Biochemist: The target is a STAS domain-containing protein from Nocardiaceae: MTVTPHNLDDEGTTRSKAMAESTVAVAATGAIFTSVSAGTDAVLVRVHGDIDMRSAPILRDYICGRVSVGVRLVLDLTNVGFFGIAGLTVFTALDETVESAGTTWCLVEGHAVHRLLEATSVVPSVRRFTTVDSAL

The starting nanobody is: QVQLVESGGGLVQPGGRLRLSCAASGFWFRILFLQWYRQSPGTERELVAAILRAADIADYGDSVKGRFTISRDNAKTTVYLEMNSLKPEDTATYYCSAGTGTREYWGRGTQVTVSS

Predicted starting complex, target first:
Amino acid sequence: MTVTPHNLDDEGTTRSKAMAESTVAVAATGAIFTSVSAGTDAVLVRVHGDIDMRSAPILRDYICGRVSVGVRLVLDLTNVGFFGIAGLTVFTALDETVESAGTTWCLVEGHAVHRLLEATSVVPSVRRFTTVDSAL
Amino acid sequence: QVQLVESGGGLVQPGGRLRLSCAASGFWFRILFLQWYRQSPGTERELVAAILRAADIADYGDSVKGRFTISRDNAKTTVYLEMNSLKPEDTATYYCSAGTGTREYWGRGTQVTVSS
């Protein structure tokens, strides 16, 4: 499932209207997903709230819908309060989708994501950053 | 490659129990996590249970906590969903999913119908 804001652009190929506010998605489980173009070569996807059994599949579908040819994706999880094992599907699906599109993604992890990765010894395949500025 | 085949679905009365199995073939050791999803016609897929391949760390959707148990048997390369106290709202097609570092794999699903 992909949650698309009412900004009526053709999502797969069209340019975002950065000043007219980018897409806003509202998840039913206490998480909000937003995306915005960062320059001409990147899209920044930000998540606020919790990534759990209900929100993770929704985020998975949302963020994979933000992947475009020639545009790298930066996933900002610094404002995530809880990140459970269900969130791992987001990383795996992104890896698959960016490979198919011939682009890349990277992770800006926050405290909750760091705790989960440490506790599980899972190592994501992508570069990890602690700040959005360092990932852009 | 990983192939996933679900089994164990069927018709059961409310309050009953079923055990779903999902046999994996291929590169089991590359699997990081396994999941069970379910979907009823006209609804979005719902993640009901998840477990790590390498550790007994699992999580459950609120609607199934206390009634369903996910487990896996590394020797048999199989993940299970033990379903107890089944309710009509548990009626759905249940899908097994496995994620590696780079790809997700999905089974074809098995039908569970809870009806008197």
């Amino acid at each position: 499932m992909t949650v698309t804001p009412h900004n009526l652009d053709d999502e797969g190929t069209t340019r975002s209207k950065a000043m007219a506010e980018s897409t806003v998605a509202v998840a039913a489980t206490g998480a909000i997903f937003t995306s915005v173009s960062a320059g001409t070569d990147a899209v920044l996807v930000r998540v606020h709230g919790d990534i759990d059994m209900r929100s993770a599949p929704i985020l998975r579908d949302y963020i994979c819908g933000r992947v475009s040819v020639g545009v790298r994706l930066v996933l900002d999880l610094t404002n995530v309060g809880f990140f459970g094992i269900a969130g791992l599907t987001v990383f795996t699906a992104l890896d698959e989708t960016v490979e198919s599109a011939g682009t890349t993604w990277c992770l800006v992890e926050g405290h909750a994501v760091h705790r989960l990765l440490e506790a599980t010894s899972v190592v994501p395949s992508v570069r990890r950053f602690t700040t959005v500025d360092s990932a852009l | 490659q990983v192939q996933l085949v679900e089994s164990g679905g069927g018709l059961v009365q409310p309050g009953g129990r079923l055990r779903l199995s999902c046999a994996a073939s291929g590169f089991w050791f590359r699997i990081l996590f396994l999941q069970w999803y379910r979907q009823s016609p006209g609804t979005e897929r719902e993640l009901v249970a998840a477990i790590l391949r390498a550790a007994d760390i699992a999580d459950y959707g609120d609607s199934v906590k206390g009634r369903f148990t996910i487990s896996r048997d590394n020797a048999k390369t199989t993940v299970y969903l033990e379903m107890n106290s089944l309710k009509p709202e548990d009626t759905a097609t249940y899908y097994c999913s496995a994620g590696t570092g780079t790809r997700e794999y999905w089974g074809r699903g098995t039908q569970v119908t809870v009806s008197s």

Structural biologist: Every structure and binding outcome here is computed rather than measured.

Biochemist: Numbering each chain sequentially, what does L52M+G99M do to the nanobody?

Structural biologist: Leu52 in CDR2 rests against target Ile85 and Thr120, while Gly99 in CDR3 grazes target Thr92. The variant ranks far worse than the start, which remains the running best. It has no reliable predicted placement, so contacts cannot show which methionine is responsible.

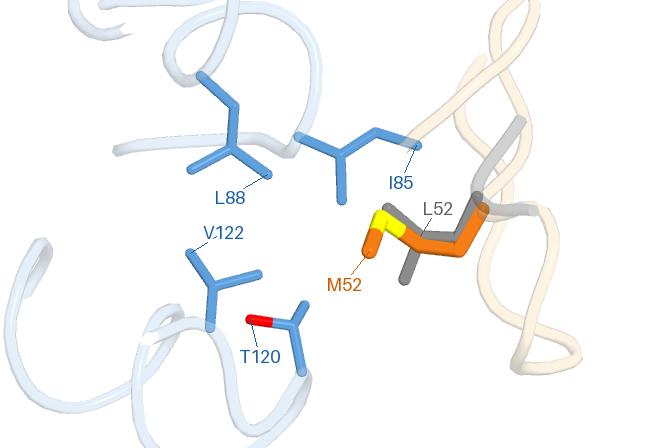
L52M is shown near target Ile85, Leu88, Thr120 and Val122, with the old side chain gray, the new one orange and target residues blue. Each close-up shows one of several predicted models, with close polar atoms joined by dashes; a bond that most other predictions lack is treated as absent in the text.

Biochemist: What about L32I+T100G?

Structural biologist: Leu32 in CDR1 has no consistent target contact, and the backbone of Thr100 in CDR3 hydrogen-bonds to target Thr92. This variant outperforms the start in silico and becomes the running best. Ile32 brushes target Leu88 and Val122, Gly100 only grazes target Thr92, and target Glu99 gains a hydrogen bond from binder Thr102 and a salt bridge from binder Arg103. Glycine may let CDR3 settle differently, though neither replacement is tested alone.

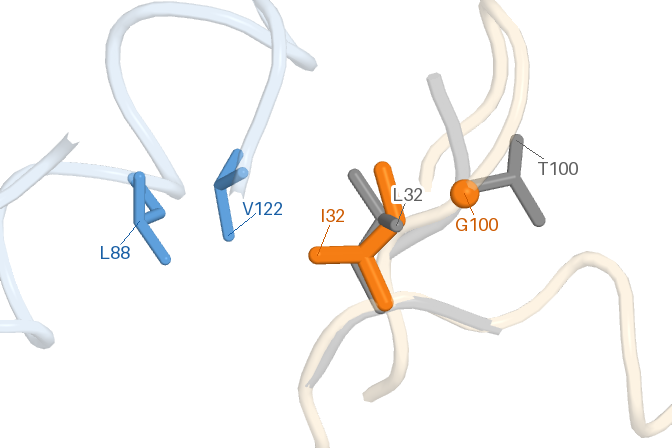
L32I+T100G is shown with target Leu88 and Val122.

Biochemist: How does I57V+D59S fare?

Structural biologist: Both CDR2 residues lie against target Ile85, and Asp59 also meets target Met53. The pair ranks far worse than the running best, with no dependable binding arrangement. Shortening both side chains may leave this hydrophobic patch poorly covered.

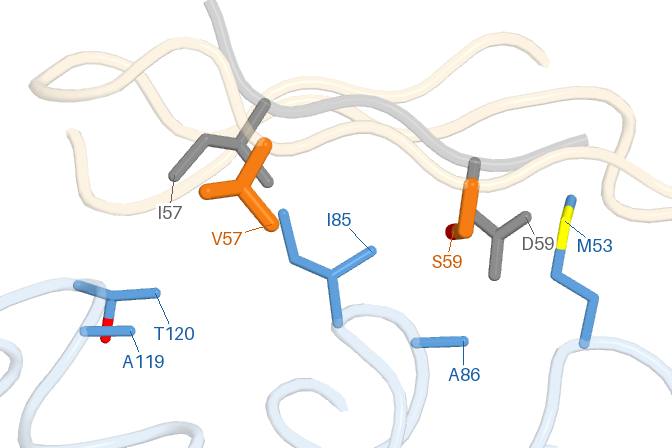
I57V+D59S is shown with target Met53, Ile85, Ala86, Ala119 and Thr120.

Biochemist: And G99S alone?

Structural biologist: Binder Gly99 makes only glancing contact with target Thr92. Serine underperforms the running best by a wide margin in silico. It sits more firmly against Thr92, and binder Asp62 gains a salt bridge to target Arg54, but binder Tyr37, Leu52 and Glu104 lose their respective interactions with target Pro57, Ile85 and Thr89. Even a small side chain here may shift the interface.

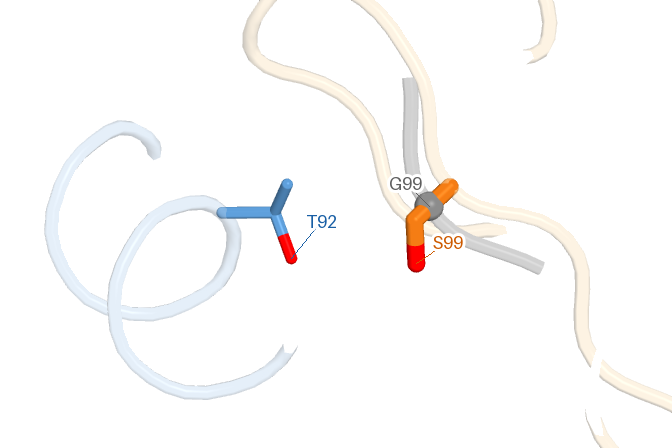
G99S is shown beside target Thr92.

Biochemist: What happens with I57L?

Structural biologist: Binder Ile57 leans on target Ile85. The variant ranks worse than the running best. Leucine keeps that contact and the salt bridge to target Arg54 appears again, but binder Tyr37 leaves target Pro57 and binder Thr102 loses its hydrogen bond to target Glu99. Isoleucine's particular shape probably matters beyond its hydrophobicity.

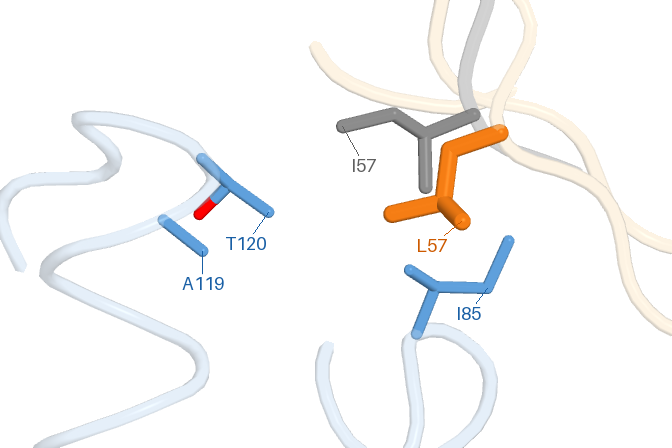
I57L is shown with target Ile85, Ala119 and Thr120.

Biochemist: What about D59N+T102Y?

Structural biologist: Binder Asp59 contacts target Met53 and Ile85, while Thr102 in CDR3 touches target Asp95 and hydrogen-bonds to target Glu99. Against the running best, this ranks far worse. Its position on the target is uncertain, so contacts offer no explanation.

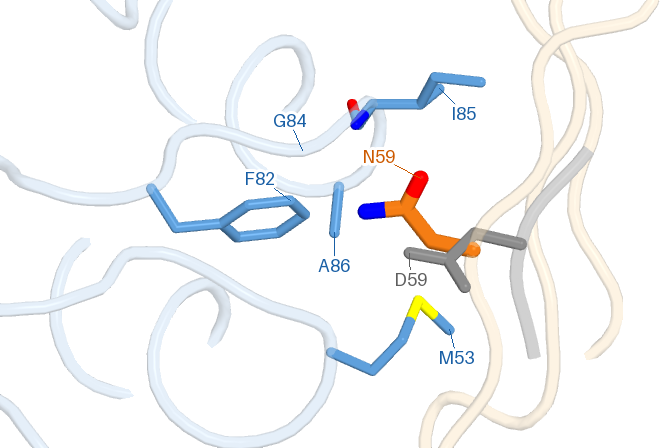
D59N is shown with target Met53, Phe82, Gly84, Ile85 and Ala86.

Biochemist: And G100L+R103M, in CDR3?

Structural biologist: Gly100 skims target Thr92, while Arg103 lies along target Glu96 and forms a salt bridge with target Glu99. The variant heavily underperforms the running best in silico and cannot be placed reliably. Methionine removes a charge suited to this acidic patch, and leucine may constrain the loop; either could contribute.

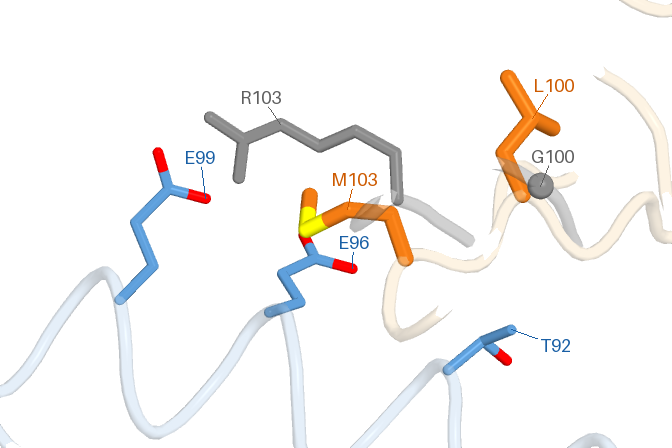
G100L+R103M is laid onto the earlier design's pose, beside target Thr92, Glu96 and Glu99.

Biochemist: How does A50Y+E104H compare?

Structural biologist: Ala50 in CDR2 nestles against target Met53 and Ile85. Glu104 in CDR3 forms a salt bridge with target Arg60, touches target Ala93, and hydrogen-bonds to target Thr89 and, through backbone, Glu96. The variant ranks far worse than the running best, and no trustworthy complex emerges. Tyrosine may be too bulky, but its effect cannot be separated from histidine's.

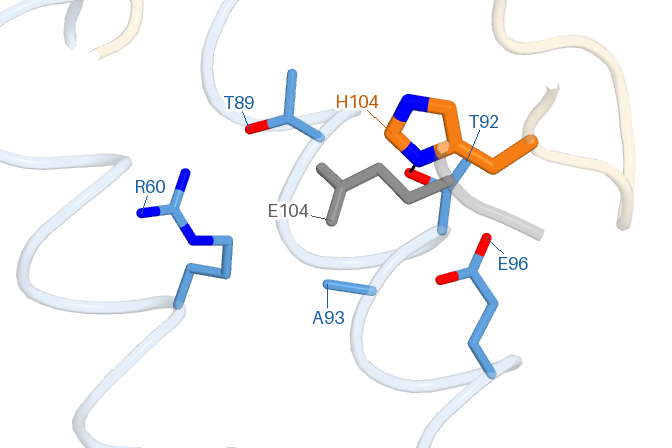
E104H is shown with target Arg60, Thr89, Thr92, Ala93 and Glu96.

Biochemist: What does I32L+L52H do?

Structural biologist: Binder Ile32 lightly touches target Leu88 and Val122, and binder Leu52 covers target Ile85 and Thr120. In silico, the pair greatly underperforms the running best, leaving the binding geometry unresolved. Histidine may be too polar for this surface, although undoing the earlier replacement at 32 could also matter.

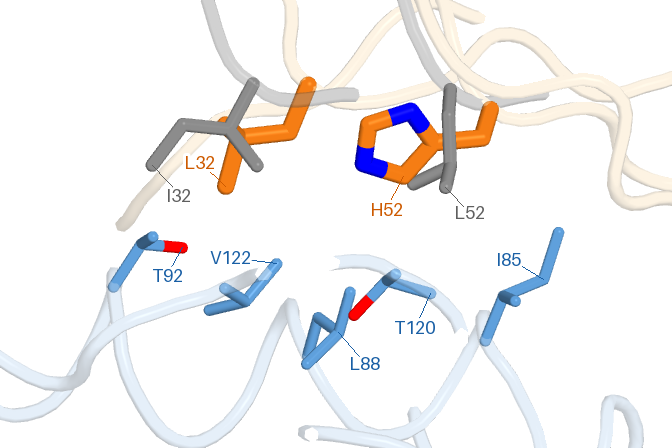
I32L+L52H is shown with target Ile85, Leu88, Thr92, Thr120 and Val122.

Biochemist: And L52Y+T102V?

Structural biologist: Binder Leu52 meets target Ile85 and Thr120, and binder Thr102 engages target Asp95 and Glu99. This ranks far worse than the running best, without a credible placement. Tyrosine may fit poorly in leucine's space, and valine lacks threonine's hydrogen-bonding hydroxyl, but the cause remains open.

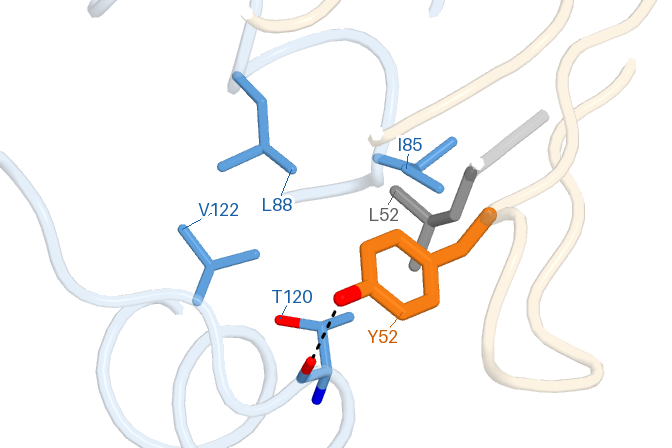
L52Y is shown with target Ile85, Leu88, Thr120 and Val122.

Biochemist: What happens with G101R?

Structural biologist: Gly101 in CDR3 just reaches target Asp95. The variant ranks far better and becomes the running best. Arginine hydrogen-bonds to the backbone of target Val123 and rests on target Ser125, while binder Gly100 gains a backbone hydrogen bond to target Thr92. The longer reach apparently outweighs losing binder Tyr37's contact with target Pro57 and binder Thr102's bond to target Glu99.

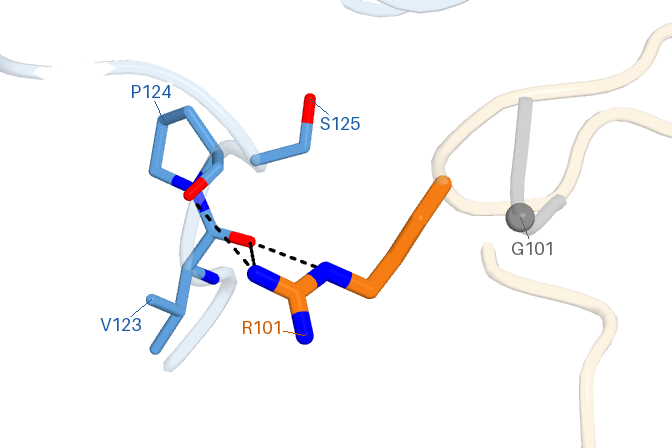
G101R is shown with target Val123, Pro124 and Ser125.

Biochemist: How about I51L+G99P?

Structural biologist: Ile51 in CDR2 has a marginal contact with target Ile85, as binder Gly99 does with target Thr92. The result ranks far worse than the running best. No binding mode is predicted with confidence; proline may forbid a backbone shape that glycine allows, though I51L could share the blame.

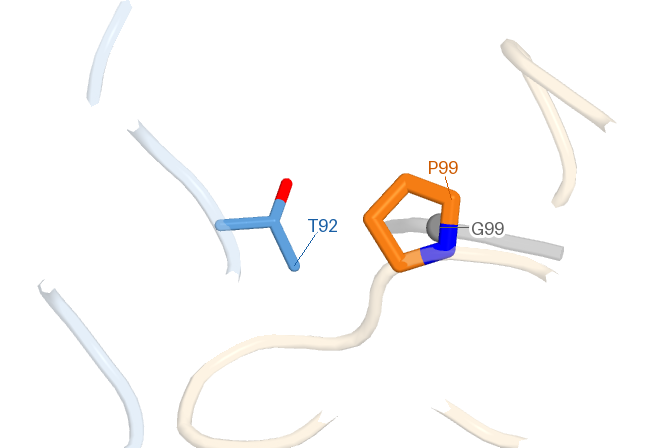
G99P is laid onto the earlier design's pose, beside target Thr92.

Biochemist: And D59V alone?

Structural biologist: Binder Asp59 now sits against target Met53. Valine markedly underperforms the running best in silico. It touches both target Met53 and Ile85, but binder Ala50 loses contact with both. The branched side chain may gain its packing at its neighbor's expense.

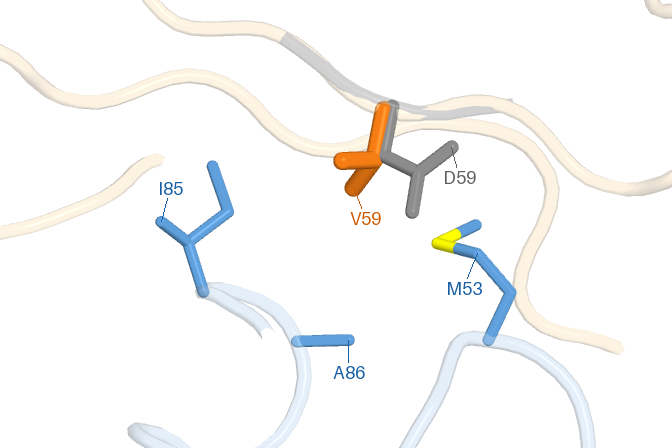
D59V is shown with target Met53, Ile85 and Ala86.

Biochemist: What does T102R+E104L do?

Structural biologist: Binder Thr102 touches target Asp95. Binder Glu104 pairs with target Arg60, hydrogen-bonds to Thr89 and contacts Thr92 and Ala93; it also has a backbone hydrogen bond to target Glu96, whose like charge lies close. The variant outperforms the running best in silico and takes its place.

Leu104 keeps the packing against target Thr92 and Ala93, while Arg102 only brushes target Thr92, Asp95, Glu96 and Glu99. Framework Tyr37 regains target Pro57 and hydrogen-bonds to target Arg60, though binder Arg101 loses its packing against target Ser125. Less repulsion and more positive charge near the acidic patch may help, but neither replacement can be credited alone.

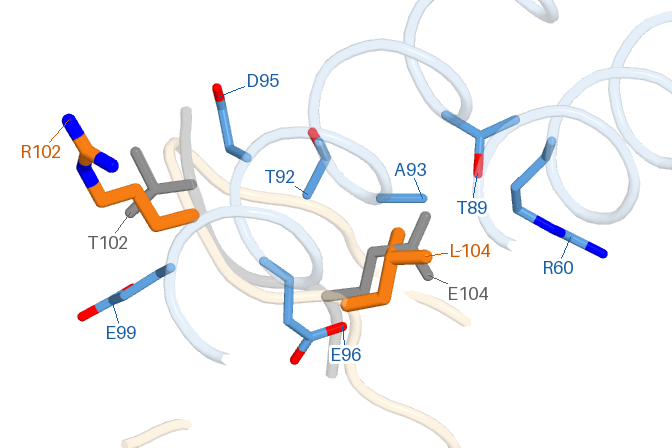
T102R+E104L is shown with target Arg60, Thr92, Ala93, Asp95, Glu96 and Glu99.

Biochemist: How does A50W+G100Y fare?

Structural biologist: Binder Ala50 fits against target Met53 and Ile85, and binder Gly100's backbone hydrogen-bonds to target Thr92. Compared with the running best, the variant ranks far worse. Its placement is unreliable, plausibly because one or both aromatic rings lack room.

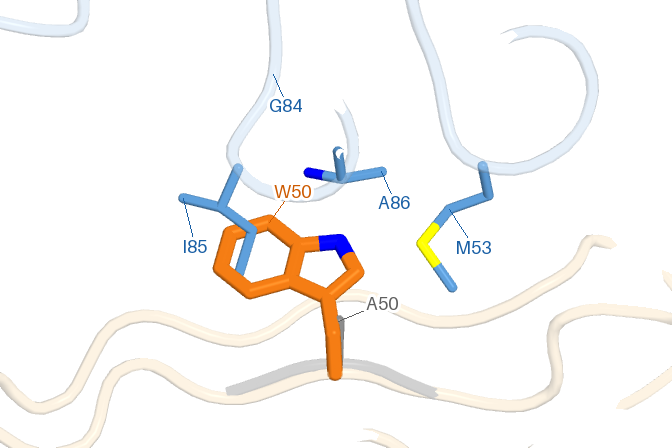
A50W is laid onto the earlier design's pose, beside target Met53, Gly84, Ile85 and Ala86.

Biochemist: And A58S+G99Y?

Structural biologist: Ala58 in CDR2 grazes target Ile85, and binder Gly99 skims target Thr92. This severely underperforms the running best in silico, with no convincing docked arrangement. Crowding at 99 would fit the other replacements there, although A58S is not tested separately.

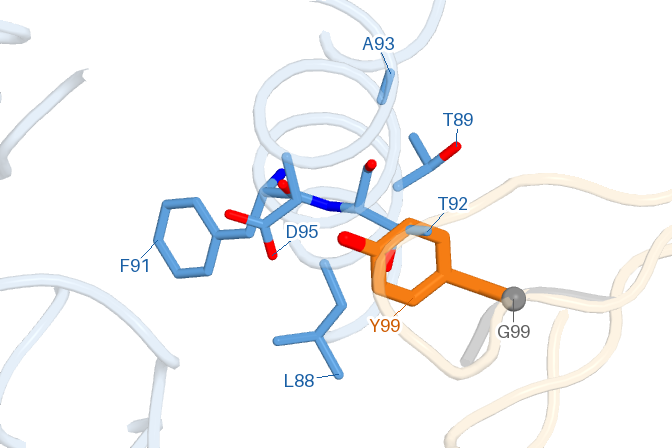
G99Y is laid onto the earlier design's pose, among target Leu88, Thr89, Phe91, Thr92, Ala93 and Asp95.

Biochemist: Which design is best overall?

Structural biologist: The one carrying L32I+T100G+G101R+T102R+E104L, which ranks far better than the start and has a confidently predicted interface. Its sequence is: QVQLVESGGGLVQPGGRLRLSCAASGFWFRIIFLQWYRQSPGTERELVAAILRAADIADYGDSVKGRFTISRDNAKTTVYLEMNSLKPEDTATYYCSAGGRRRLYWGRGTQVTVSS

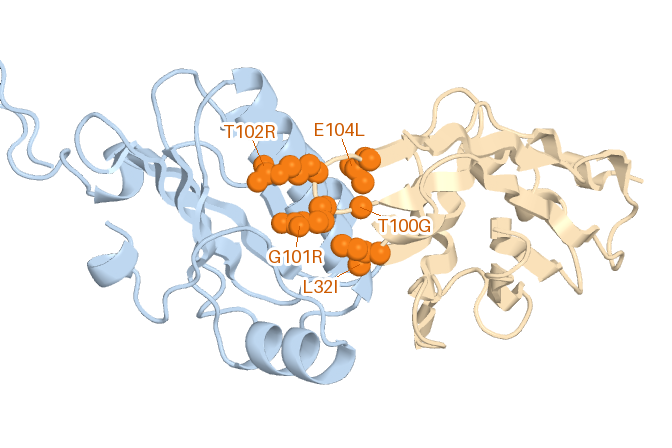
The whole final complex is shown with the target pale blue, the binder pale orange and side chains that differ from the start as orange spheres.

Biochemist: What does this target want from a binder?

Structural biologist: The predictions favor closely fitted, mostly hydrophobic cover over a largely helical site. In CDR1, Phe33 lies on target Leu88, Thr89 and Thr92, and Ile32 on target Val122. Framework Tyr37 and Leu47 meet target Pro57, with the tyrosine also bonding to target Arg60. CDR2 covers the patch around target Met53 and Ile85 with small Ala50, aliphatic Leu52 and Ile57, and Asp59.

In CDR3, they favor glycine at 99 and 100 beside target Thr92, and arginine at 101, the only gain traced to a single replacement. Arg102 and Arg103 face the target's acidic patch, with nonpolar Leu104 alongside, although the support for those three comes from paired replacements.

The single replacements argue against even a small side chain at binder position 99, leucine at 57 and valine at 59. Less directly, the pairs argue against bulk at 50 or 100, replacing Leu52 and removing Arg103's charge. A new local contact is best avoided when it costs the modelled packing around it.